# Reshaping a minibinder against the toxin RelE

A lone tryptophan sat on a strand at this binding site, beside helices rich in lysine and arginine. It belonged to the target, the addiction module toxin RelE from Methylobacteriaceae.

Target sequence: MSDPPSQPPDSELVWLGRTKQAVSDFPPEVKREVGFALRLAQKGRKPISAKPLKSEKDLKGAAVLEIVENDDGNTYRTAYAAKFAGVVYVLHAFQKKSTNGVATPRKDIDLIKDRLAEAKRHYAEHFAKKDTG

Starting minibinder, 92 residues: MRVLRAGDMTDADEERLIEAAEEFAATGEDELDAFRAFLAEHGFASLGENDAFVLLLMMQVSQADPDDPELRRRGVEEMRESIRSIRRRDRR

Structure prediction before any mutation:
Amino acid sequence: MSDPPSQPPDSELVWLGRTKQAVSDFPPEVKREVGFALRLAQKGRKPISAKPLKSEKDLKGAAVLEIVENDDGNTYRTAYAAKFAGVVYVLHAFQKKSTNGVATPRKDIDLIKDRLAEAKRHYAEHFAKKDTG
Amino acid sequence: MRVLRAGDMTDADEERLIEAAEEFAATGEDELDAFRAFLAEHGFASLGENDAFVLLLMMQVSQADPDDPELRRRGVEEMRESIRSIRRRDRR
Repeated sequence: MSDPPSQPPDSELVWLGRTKQAVSDFPPEVKREVGFALRLAQKGRKPISAKPLKSEKDLKGAAVLEIVENDDGNTYRTAYAAKFAGVVYVLHAFQKKSTNGVATPRKDIDLIKDRLAEAKRHYAEHFAKKDTG
Repeated sequence: MRVLRAGDMTDADEERLIEAAEEFAATGEDELDAFRAFLAEHGFASLGENDAFVLLLMMQVSQADPDDPELRRRGVEEMRESIRSIRRRDRR
């Protein structure tokens, strides 16, 4: 008995920009936790380490979440969008230095917004209209 | 060489893919392009780059803590679940 029959497939995971390389460069413990969290996101579940970007109204409606992991005084963040049916988009992955502040830097917020727009375009082109069969 | 489509994979093919990923990890190589080339040599050229990266990441996760065999089993199981999902997606 290898798997339950009627189970739907997990969401596809689409990595935008250089996010594959960014996650590959994270420390091993961080990479592990991000990997497990993204697998949960693909299954339609919210990982414990993920927090919505509530302070950004433009992002809240798109269900943009940020996986937050700490290692050796540094914080590593991976932003992803989970609102798209059948697809999870990894929007941005970065290290936030431990020198100050808990908030995501404005430059990273702006990049996340740009990547969300890219994700919407990608989804419309590759998933939404071609799935009419 | 013939290209095995994910939707045509059997349970035996799935196990071969997991074994290939374990064999790749044993070489010490960790680059995605090298992993994809290795998978193609084993008949799995049809796996897209994003799918292949998830498998590589789960294999690396399974080997992140040599003192935690349950983590290894969980990483391998996540690979298996991902492959089964890819198989179902391609059959639709």

The binder met RelE mainly through its third and fourth helices and the loop between them. Each design added mutations to the running best, which at first was the starting sequence. All structures and binding effects here were computed with a model, and none was measured.

## Design 1: Q60L and D65E

With the running best as the baseline, Q60L and D65E sharply lowered predicted affinity. Both sat in the binder's loop, where Q60 had only grazed target K31 and D65 had brushed target R32. After the change, the model could not place the binder reliably. Such light contacts did not explain so large a loss, and the pair was dropped.

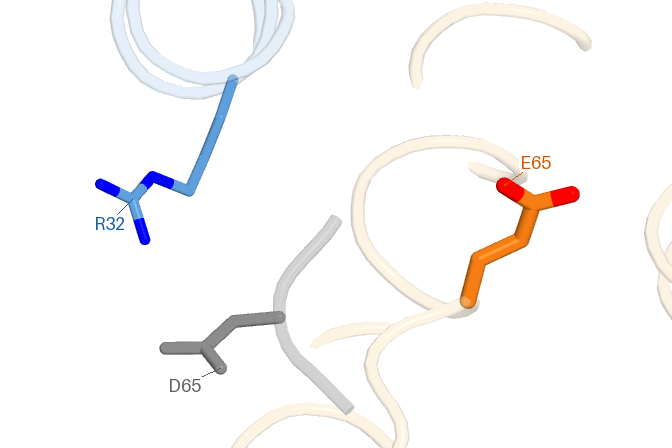
D65E near target R32, with the variant laid onto the earlier pose, the old side chain in gray, the new one in orange and the target in blue. Throughout, dashed lines are the polar contacts of just the one model drawn; only those that persist from model to model count as bonds in the text.

## Design 2: R74Y and E78Q

The predicted effect of R74Y and E78Q on binding was strongly unfavorable. In the binder's fourth helix, Y74 still lay against target F36, as the arginine had. E78 had touched target F36 and R39 and formed salt bridges with R39 and K43, whereas Q78 offered those basic residues only hydrogen bonds. Losing the charge was a plausible cause, though the tyrosine may have contributed. Neither was kept.

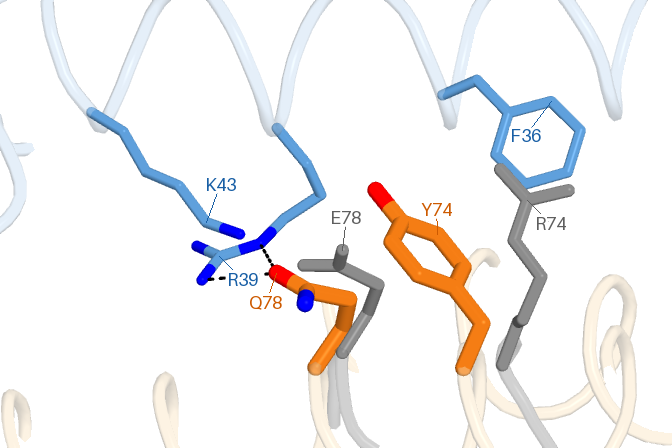
R74Y and E78Q with target F36, R39 and K43.

## Design 3: M58D

Had M58D been adopted, the target was expected to be held far more weakly. M58, in the binder's third helix, had rested on target G35 and R39. With aspartate, the binder took a different pose, in which D58 hydrogen-bonded to target S24 and paired with K31. Glycine leaves an open patch on a helix, and a long nonpolar side chain probably covered it better than a short, charged one could.

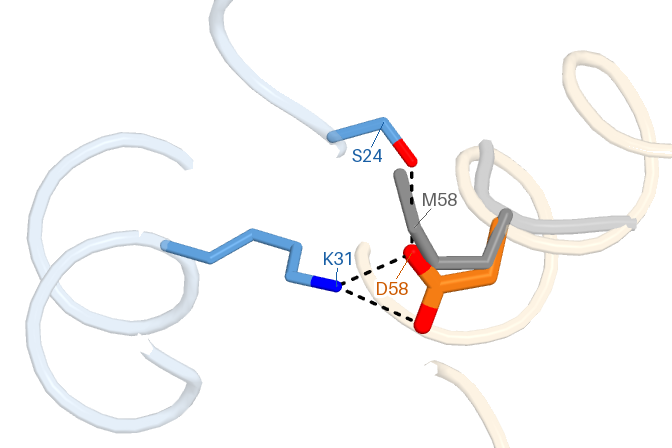
M58D with target S24 and K31, the old binder laid onto the new pose.

## Design 4: S85E

The modelled consequence of S85E was greatly weakened binding. S85, in the binder's fourth helix, had nestled against target P9 and D10 and hydrogen-bonded to the D10 backbone. The variant had no dependable pose. Glutamate may have been too long for the spot, or repelled by D10, and serine stayed.

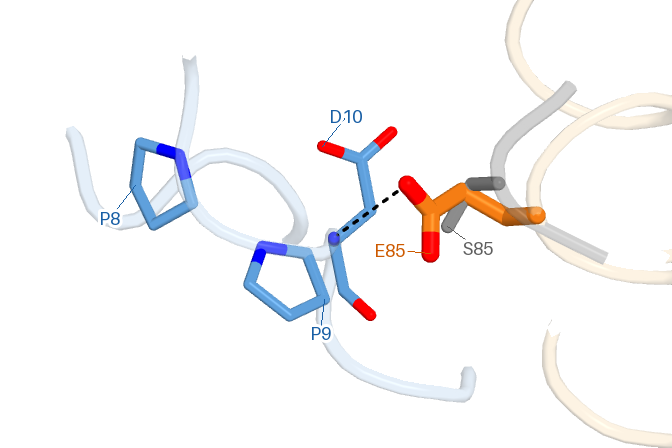
S85E beside target P8, P9 and D10.

## Design 5: V54E

Computed against the running best, V54E came out strongly negative for binding. V54, in the binder's third helix, had made a nonpolar contact with target L13. Glutamate instead formed a salt bridge with target R39 and a hydrogen bond to Q42. These apparently did not repay the lost packing and the cost of pulling a charge out of water, and the mutation was discarded.

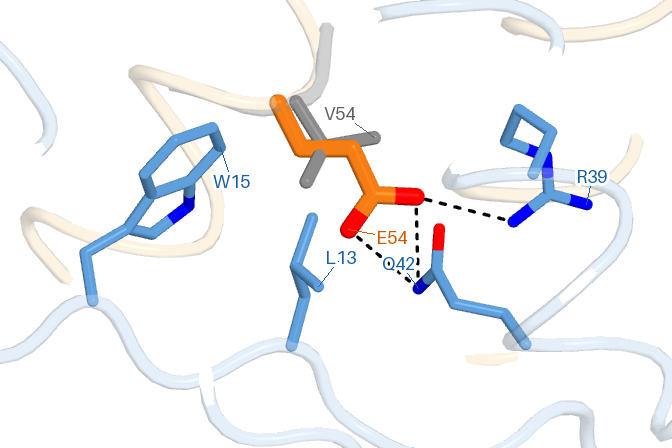
V54E among target L13, W15, R39 and Q42.

## Design 6: R74M and R84N

Relative to the running best, R74M and R84N kept predicted affinity near baseline. Both lay in the binder's fourth helix. Methionine leaned on target F36 as arginine had, and position 84 had no lasting target contact before or after. This suggested that the hydrocarbon stem at position 74 mattered more than the charge. With no gain, the running best remained unchanged.

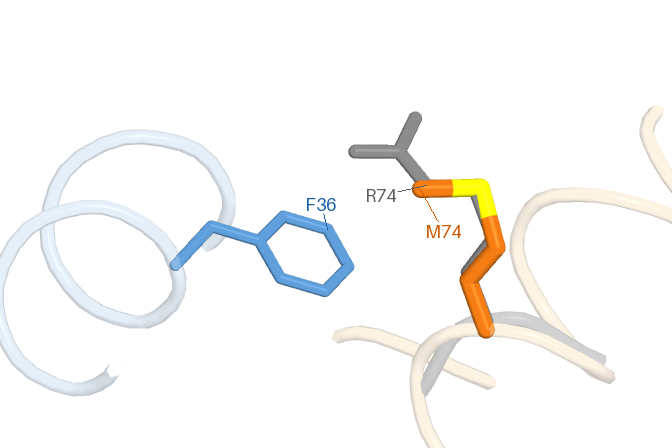
R74M next to target F36.

## Design 7: N50W

For N50W, the predicted effect on binding was highly unfavorable. N50, in the binder's third helix, had sat against target W15 and hydrogen-bonded to K20. With tryptophan there, the model found no convincing complex. The large ring probably could not reproduce the fit or the hydrogen bond of the small amide, so asparagine was retained.

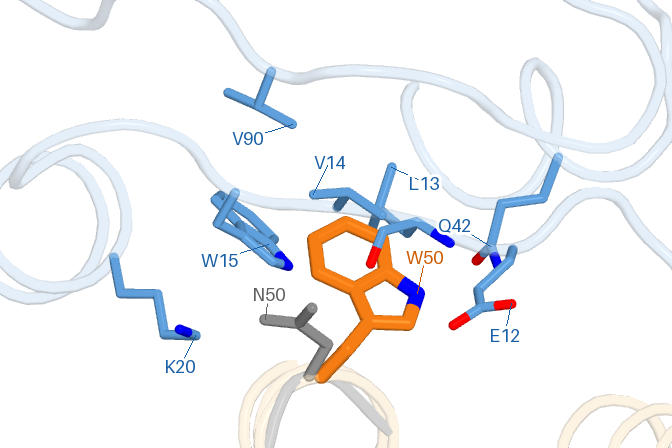
N50W laid onto the earlier pose, among target residues including L13, W15 and K20.

## Design 8: V54W

With V54W in place, the model expected the target to be held much more weakly. The binder's valine had touched target L13, but the tryptophan variant could not be docked with any certainty. Being nonpolar was evidently not enough here, perhaps because a broad, rigid ring crowded the gap between the target's strand and helix. It was set aside.

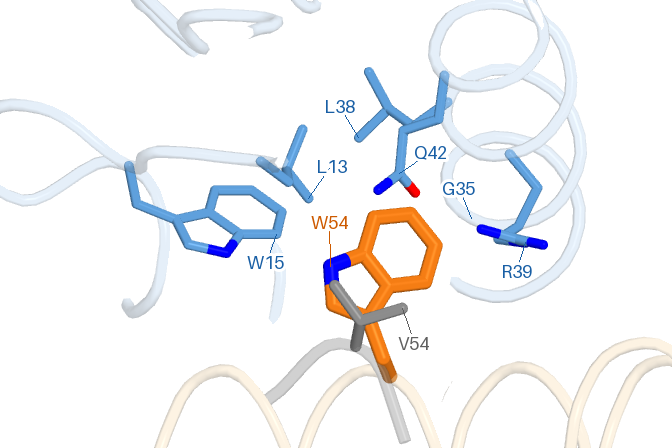
V54W with target L13, W15, G35, L38, R39 and Q42.

## Design 9: S85H

The predicted consequence of S85H was weakened binding. Like serine, the binder's histidine touched target D10 and hydrogen-bonded to its backbone. It added a hydrogen bond to target E12 but lost the contact with P9. Together with the larger loss from glutamate, this hinted that a small side chain fitted best beside the target's loop. Serine stayed again.

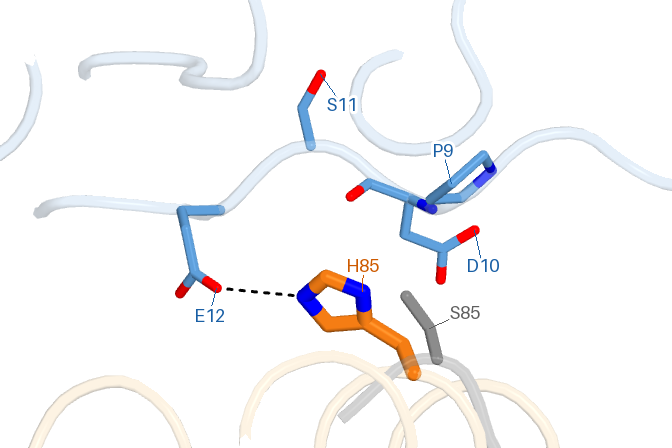
S85H alongside target P9, D10, S11 and E12.

## Design 10: V54P

When V54P was computed against the running best, the outcome was heavily negative for binding. Valine's contact with target L13 gave way to a complex the model could not resolve. Proline lacks the backbone NH that helical hydrogen bonding needs, so it likely distorted the binder's third helix. The starting sequence remained the running best.

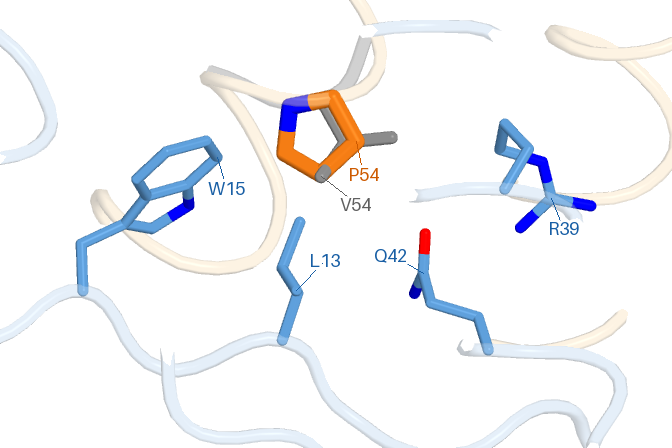
V54P near target L13, W15, R39 and Q42.

## Design 11: V61P

Taking the running best as the baseline, V61P raised predicted affinity. V61, in the binder's loop, had lain against target R32 and F36, while P61 made a backbone hydrogen bond to R32. Elsewhere, binder D30 gained a salt bridge with target K31, binder N50 a hydrogen bond to the target's L13 backbone, and binder F53 a contact with target V23. Binder E78 stopped packing against target R39, and binder S85 against target P9.

Proline restricts the backbone, and in this loop it may have favored a shape that seated the whole binder better. V61P was carried forward.

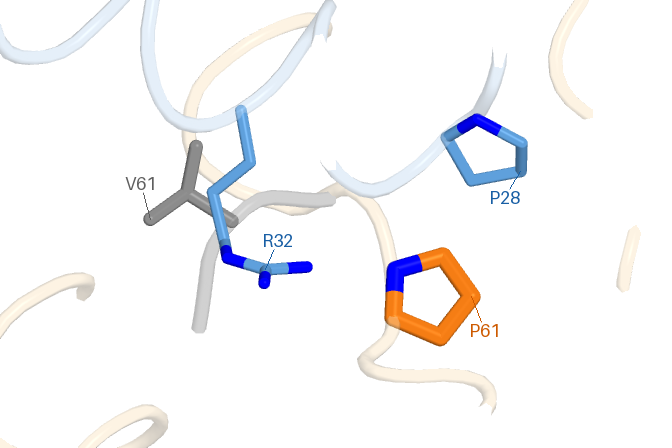
V61P with target P28 and R32, the old binder laid onto the new pose.

## Design 12: N50V

The computed effect of N50V on binding was very unfavorable. Binder N50 had by now been hydrogen-bonding to both target K20 and the L13 backbone while touching W15. The valine variant yielded no trustworthy pose and was dropped. Since a small nonpolar residue and a large one had both fared badly, the amide's hydrogen bonding seemed to matter more than size alone.

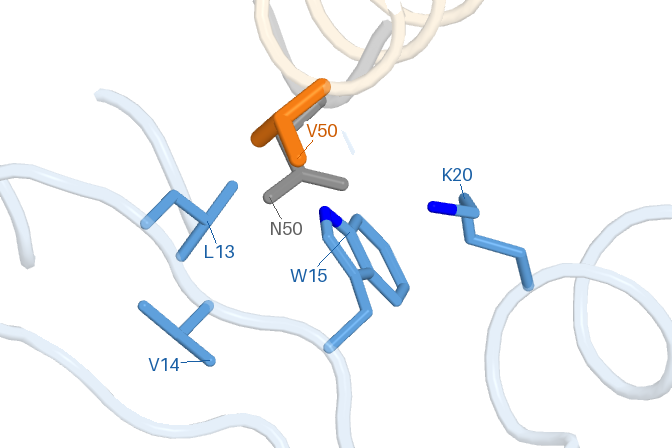
N50V laid onto the earlier pose, with target L13, V14, W15 and K20.

## Design 13: M58Q

Had M58Q been taken up, the predicted hold on the target would have been weaker. Binder M58 had spanned target G35, F36 and R39, and glutamine kept only F36. Contacts around target R39 shifted too: binder E81 and S82 gained hydrogen bonds to it, V54 and S82 lost their packing against it, and R88 brought a like charge close. Binder E78 also lost its salt bridge with target K43. As with aspartate, a polar group seemed a poor cover for this patch.

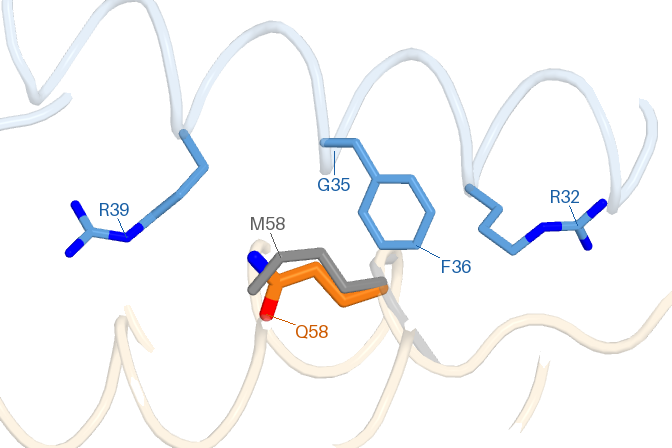
M58Q facing target R32, G35, F36 and R39.

## Design 14: E81D

The modelled consequence of E81D was strengthened binding. In the running best, E81 on the binder's fourth helix had formed a salt bridge only with target K43. Aspartate, one carbon shorter, paired with both R39 and K43, although it also came near the target's acidic D10. The better-placed charge apparently outweighed that repulsion, and E81D joined V61P in the running best.

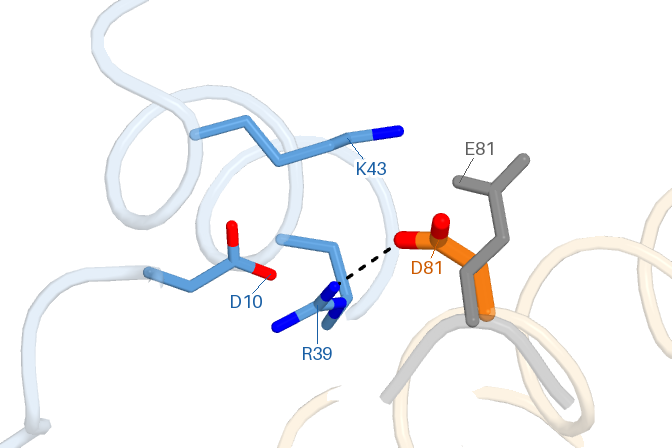
E81D with target D10, R39 and K43.

## Design 15: E49L and Q60L

Computed against the running best, E49L with Q60L was strongly negative for binding. E49, in the binder's third helix, had formed a salt bridge with target K20, which leucine hardly reached. Binder Q60 had by then been touching target P28, K31 and R32, with a backbone hydrogen bond to R32, and L60 retained only K31.

New contacts from binder F53, V54 and L71 to target S24, L13 and F36, respectively, did not compensate. The lost polar interactions were a likely cause, but the blame could not be divided, and both mutations were discarded.

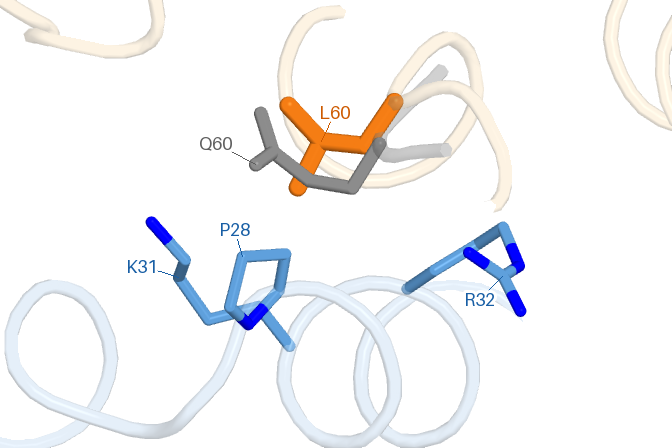
Q60L beside target P28, K31 and R32.

## Design 16: V54M and Q63R

Compared with the running best, V54M and Q63R raised predicted affinity. Binder V54 had been touching only target R39, whereas methionine reached L13, G35, L38 and R39. In the binder's loop, Q63 had rested on target P28. Arginine kept that contact, added packing and a backbone hydrogen bond with target E29, and formed salt bridges with E29 and D71.

A flexible nonpolar chain may have filled a space that glutamate, tryptophan and proline had not suited, while arginine complemented an acidic patch. Neither mutation was tested alone, and they were carried forward together.

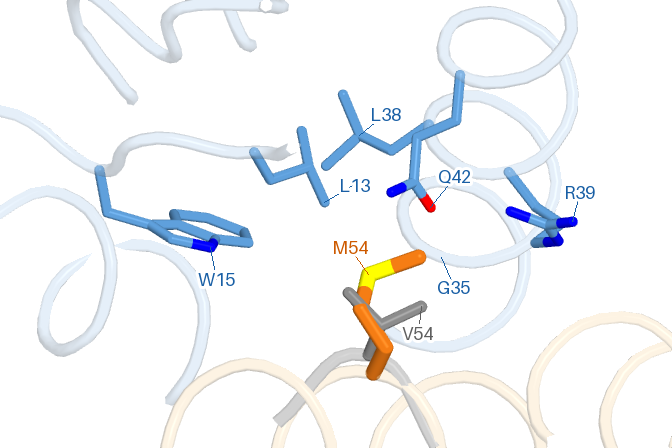
V54M among target L13, W15, G35, L38, R39 and Q42.

## Design 17: L57F and R74A

For L57F and R74A, the predicted effect on binding was severely unfavorable. L57, in the binder's third helix, had fitted against target V23, K31 and G35, and binder R74 against target F36. The variant had no well-defined placement and was dropped. Phenylalanine may have been too bulky, alanine too short to reach F36, or both.

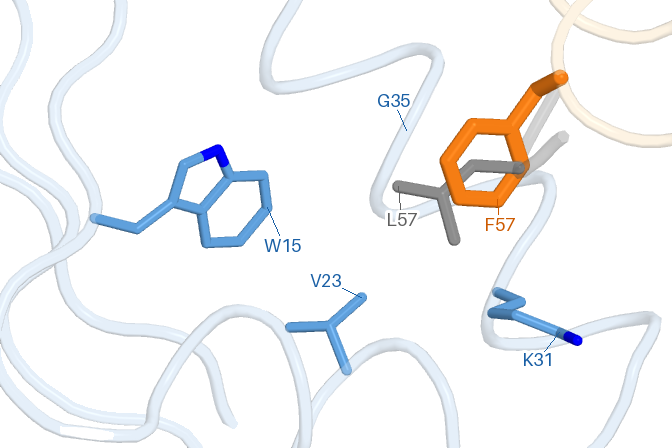
L57F with target W15, V23, K31 and G35.

## Design 18: L57D

Had L57D been adopted, the target was predicted to be held far more weakly. The binder's leucine had covered target V23, K31 and G35, and without it the model could not settle on a pose. Aspartate probably put a charge where nonpolar packing was needed, even with the positive K31 nearby. Leucine stayed.

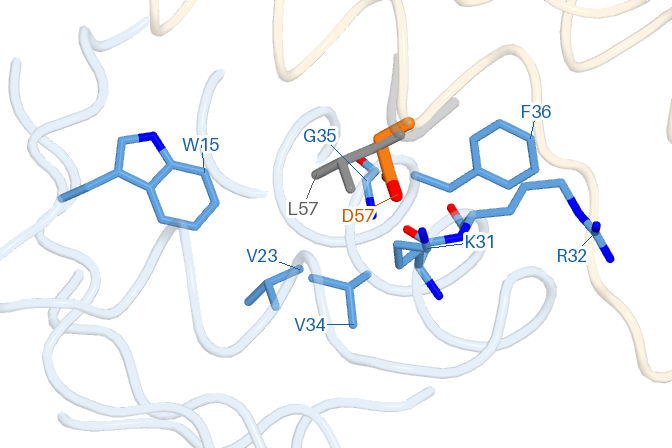
L57D laid onto the earlier pose, among target residues including V23, K31 and G35.

## Design 19: L57D and S85Y

The computed consequence of L57D with S85Y was greatly weakened binding. Binder L57 had lain against target V23, K31 and G35, and binder S85 had hydrogen-bonded to target D10, but the variant gave no reliable complex. L57D alone had already caused a large predicted loss, so little could be learned about the tyrosine. Neither was kept.

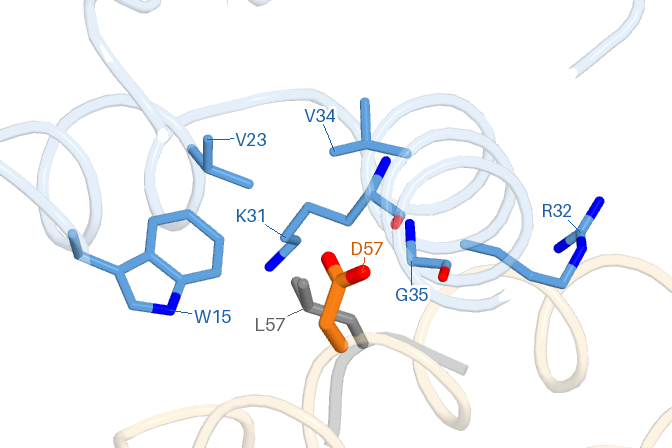
L57D from this pair, laid onto the earlier pose near target W15, V23, K31 and G35.

## The final sequence: V54M, V61P, Q63R and E81D

Design 16, carrying V54M, V61P, Q63R and E81D, was the best overall. It was predicted to bind far better than the start, with a confidently modelled interface.

Final sequence: MRVLRAGDMTDADEERLIEAAEEFAATGEDELDAFRAFLAEHGFASLGENDAFMLLLMMQPSRADPDDPELRRRGVEEMRDSIRSIRRRDRR

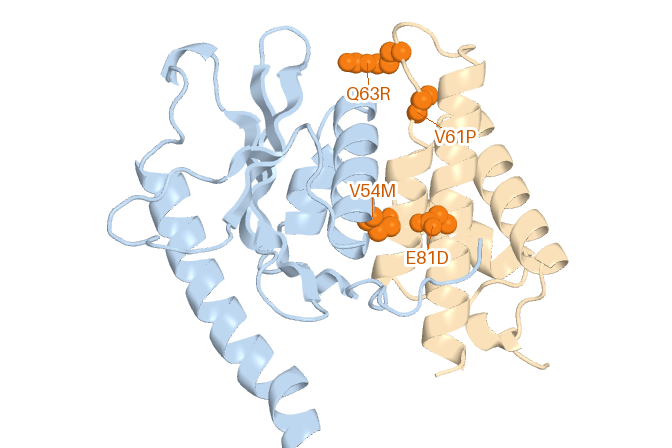
The whole final complex, with the target in pale blue, the binder in pale orange and the side chains that differ from the start as orange spheres.

## What RelE wanted from a binder

The predictions favored a nonpolar core on the binder's third helix. F53 covered target W15, K20 and V23, while M54, L57 and M58 gathered around target G35. Leucine and flexible methionines suited that patch. Acids at any of these last three positions fared badly, as did tryptophan or proline at 54 and, less severely, glutamine at 58.

Around the core, the predictions favored well-placed polar groups: binder E49 and N50 at target K20, a short acid at 81 for target R39 and K43, and a small serine at 85 beside target D10. Position 74 seemed to accept either arginine or methionine against target F36. In the binder's loop, proline was favored at 61, and arginine at 63, tested only alongside M54, reached target E29 and D71.

The models argued against nonpolar replacements at binder position 50 and larger residues at 85. They also supported keeping binder E49, Q60 and E78, though only through paired mutations. A new salt bridge or hydrogen bond did not guarantee better predicted binding, especially when it displaced nonpolar packing in the core.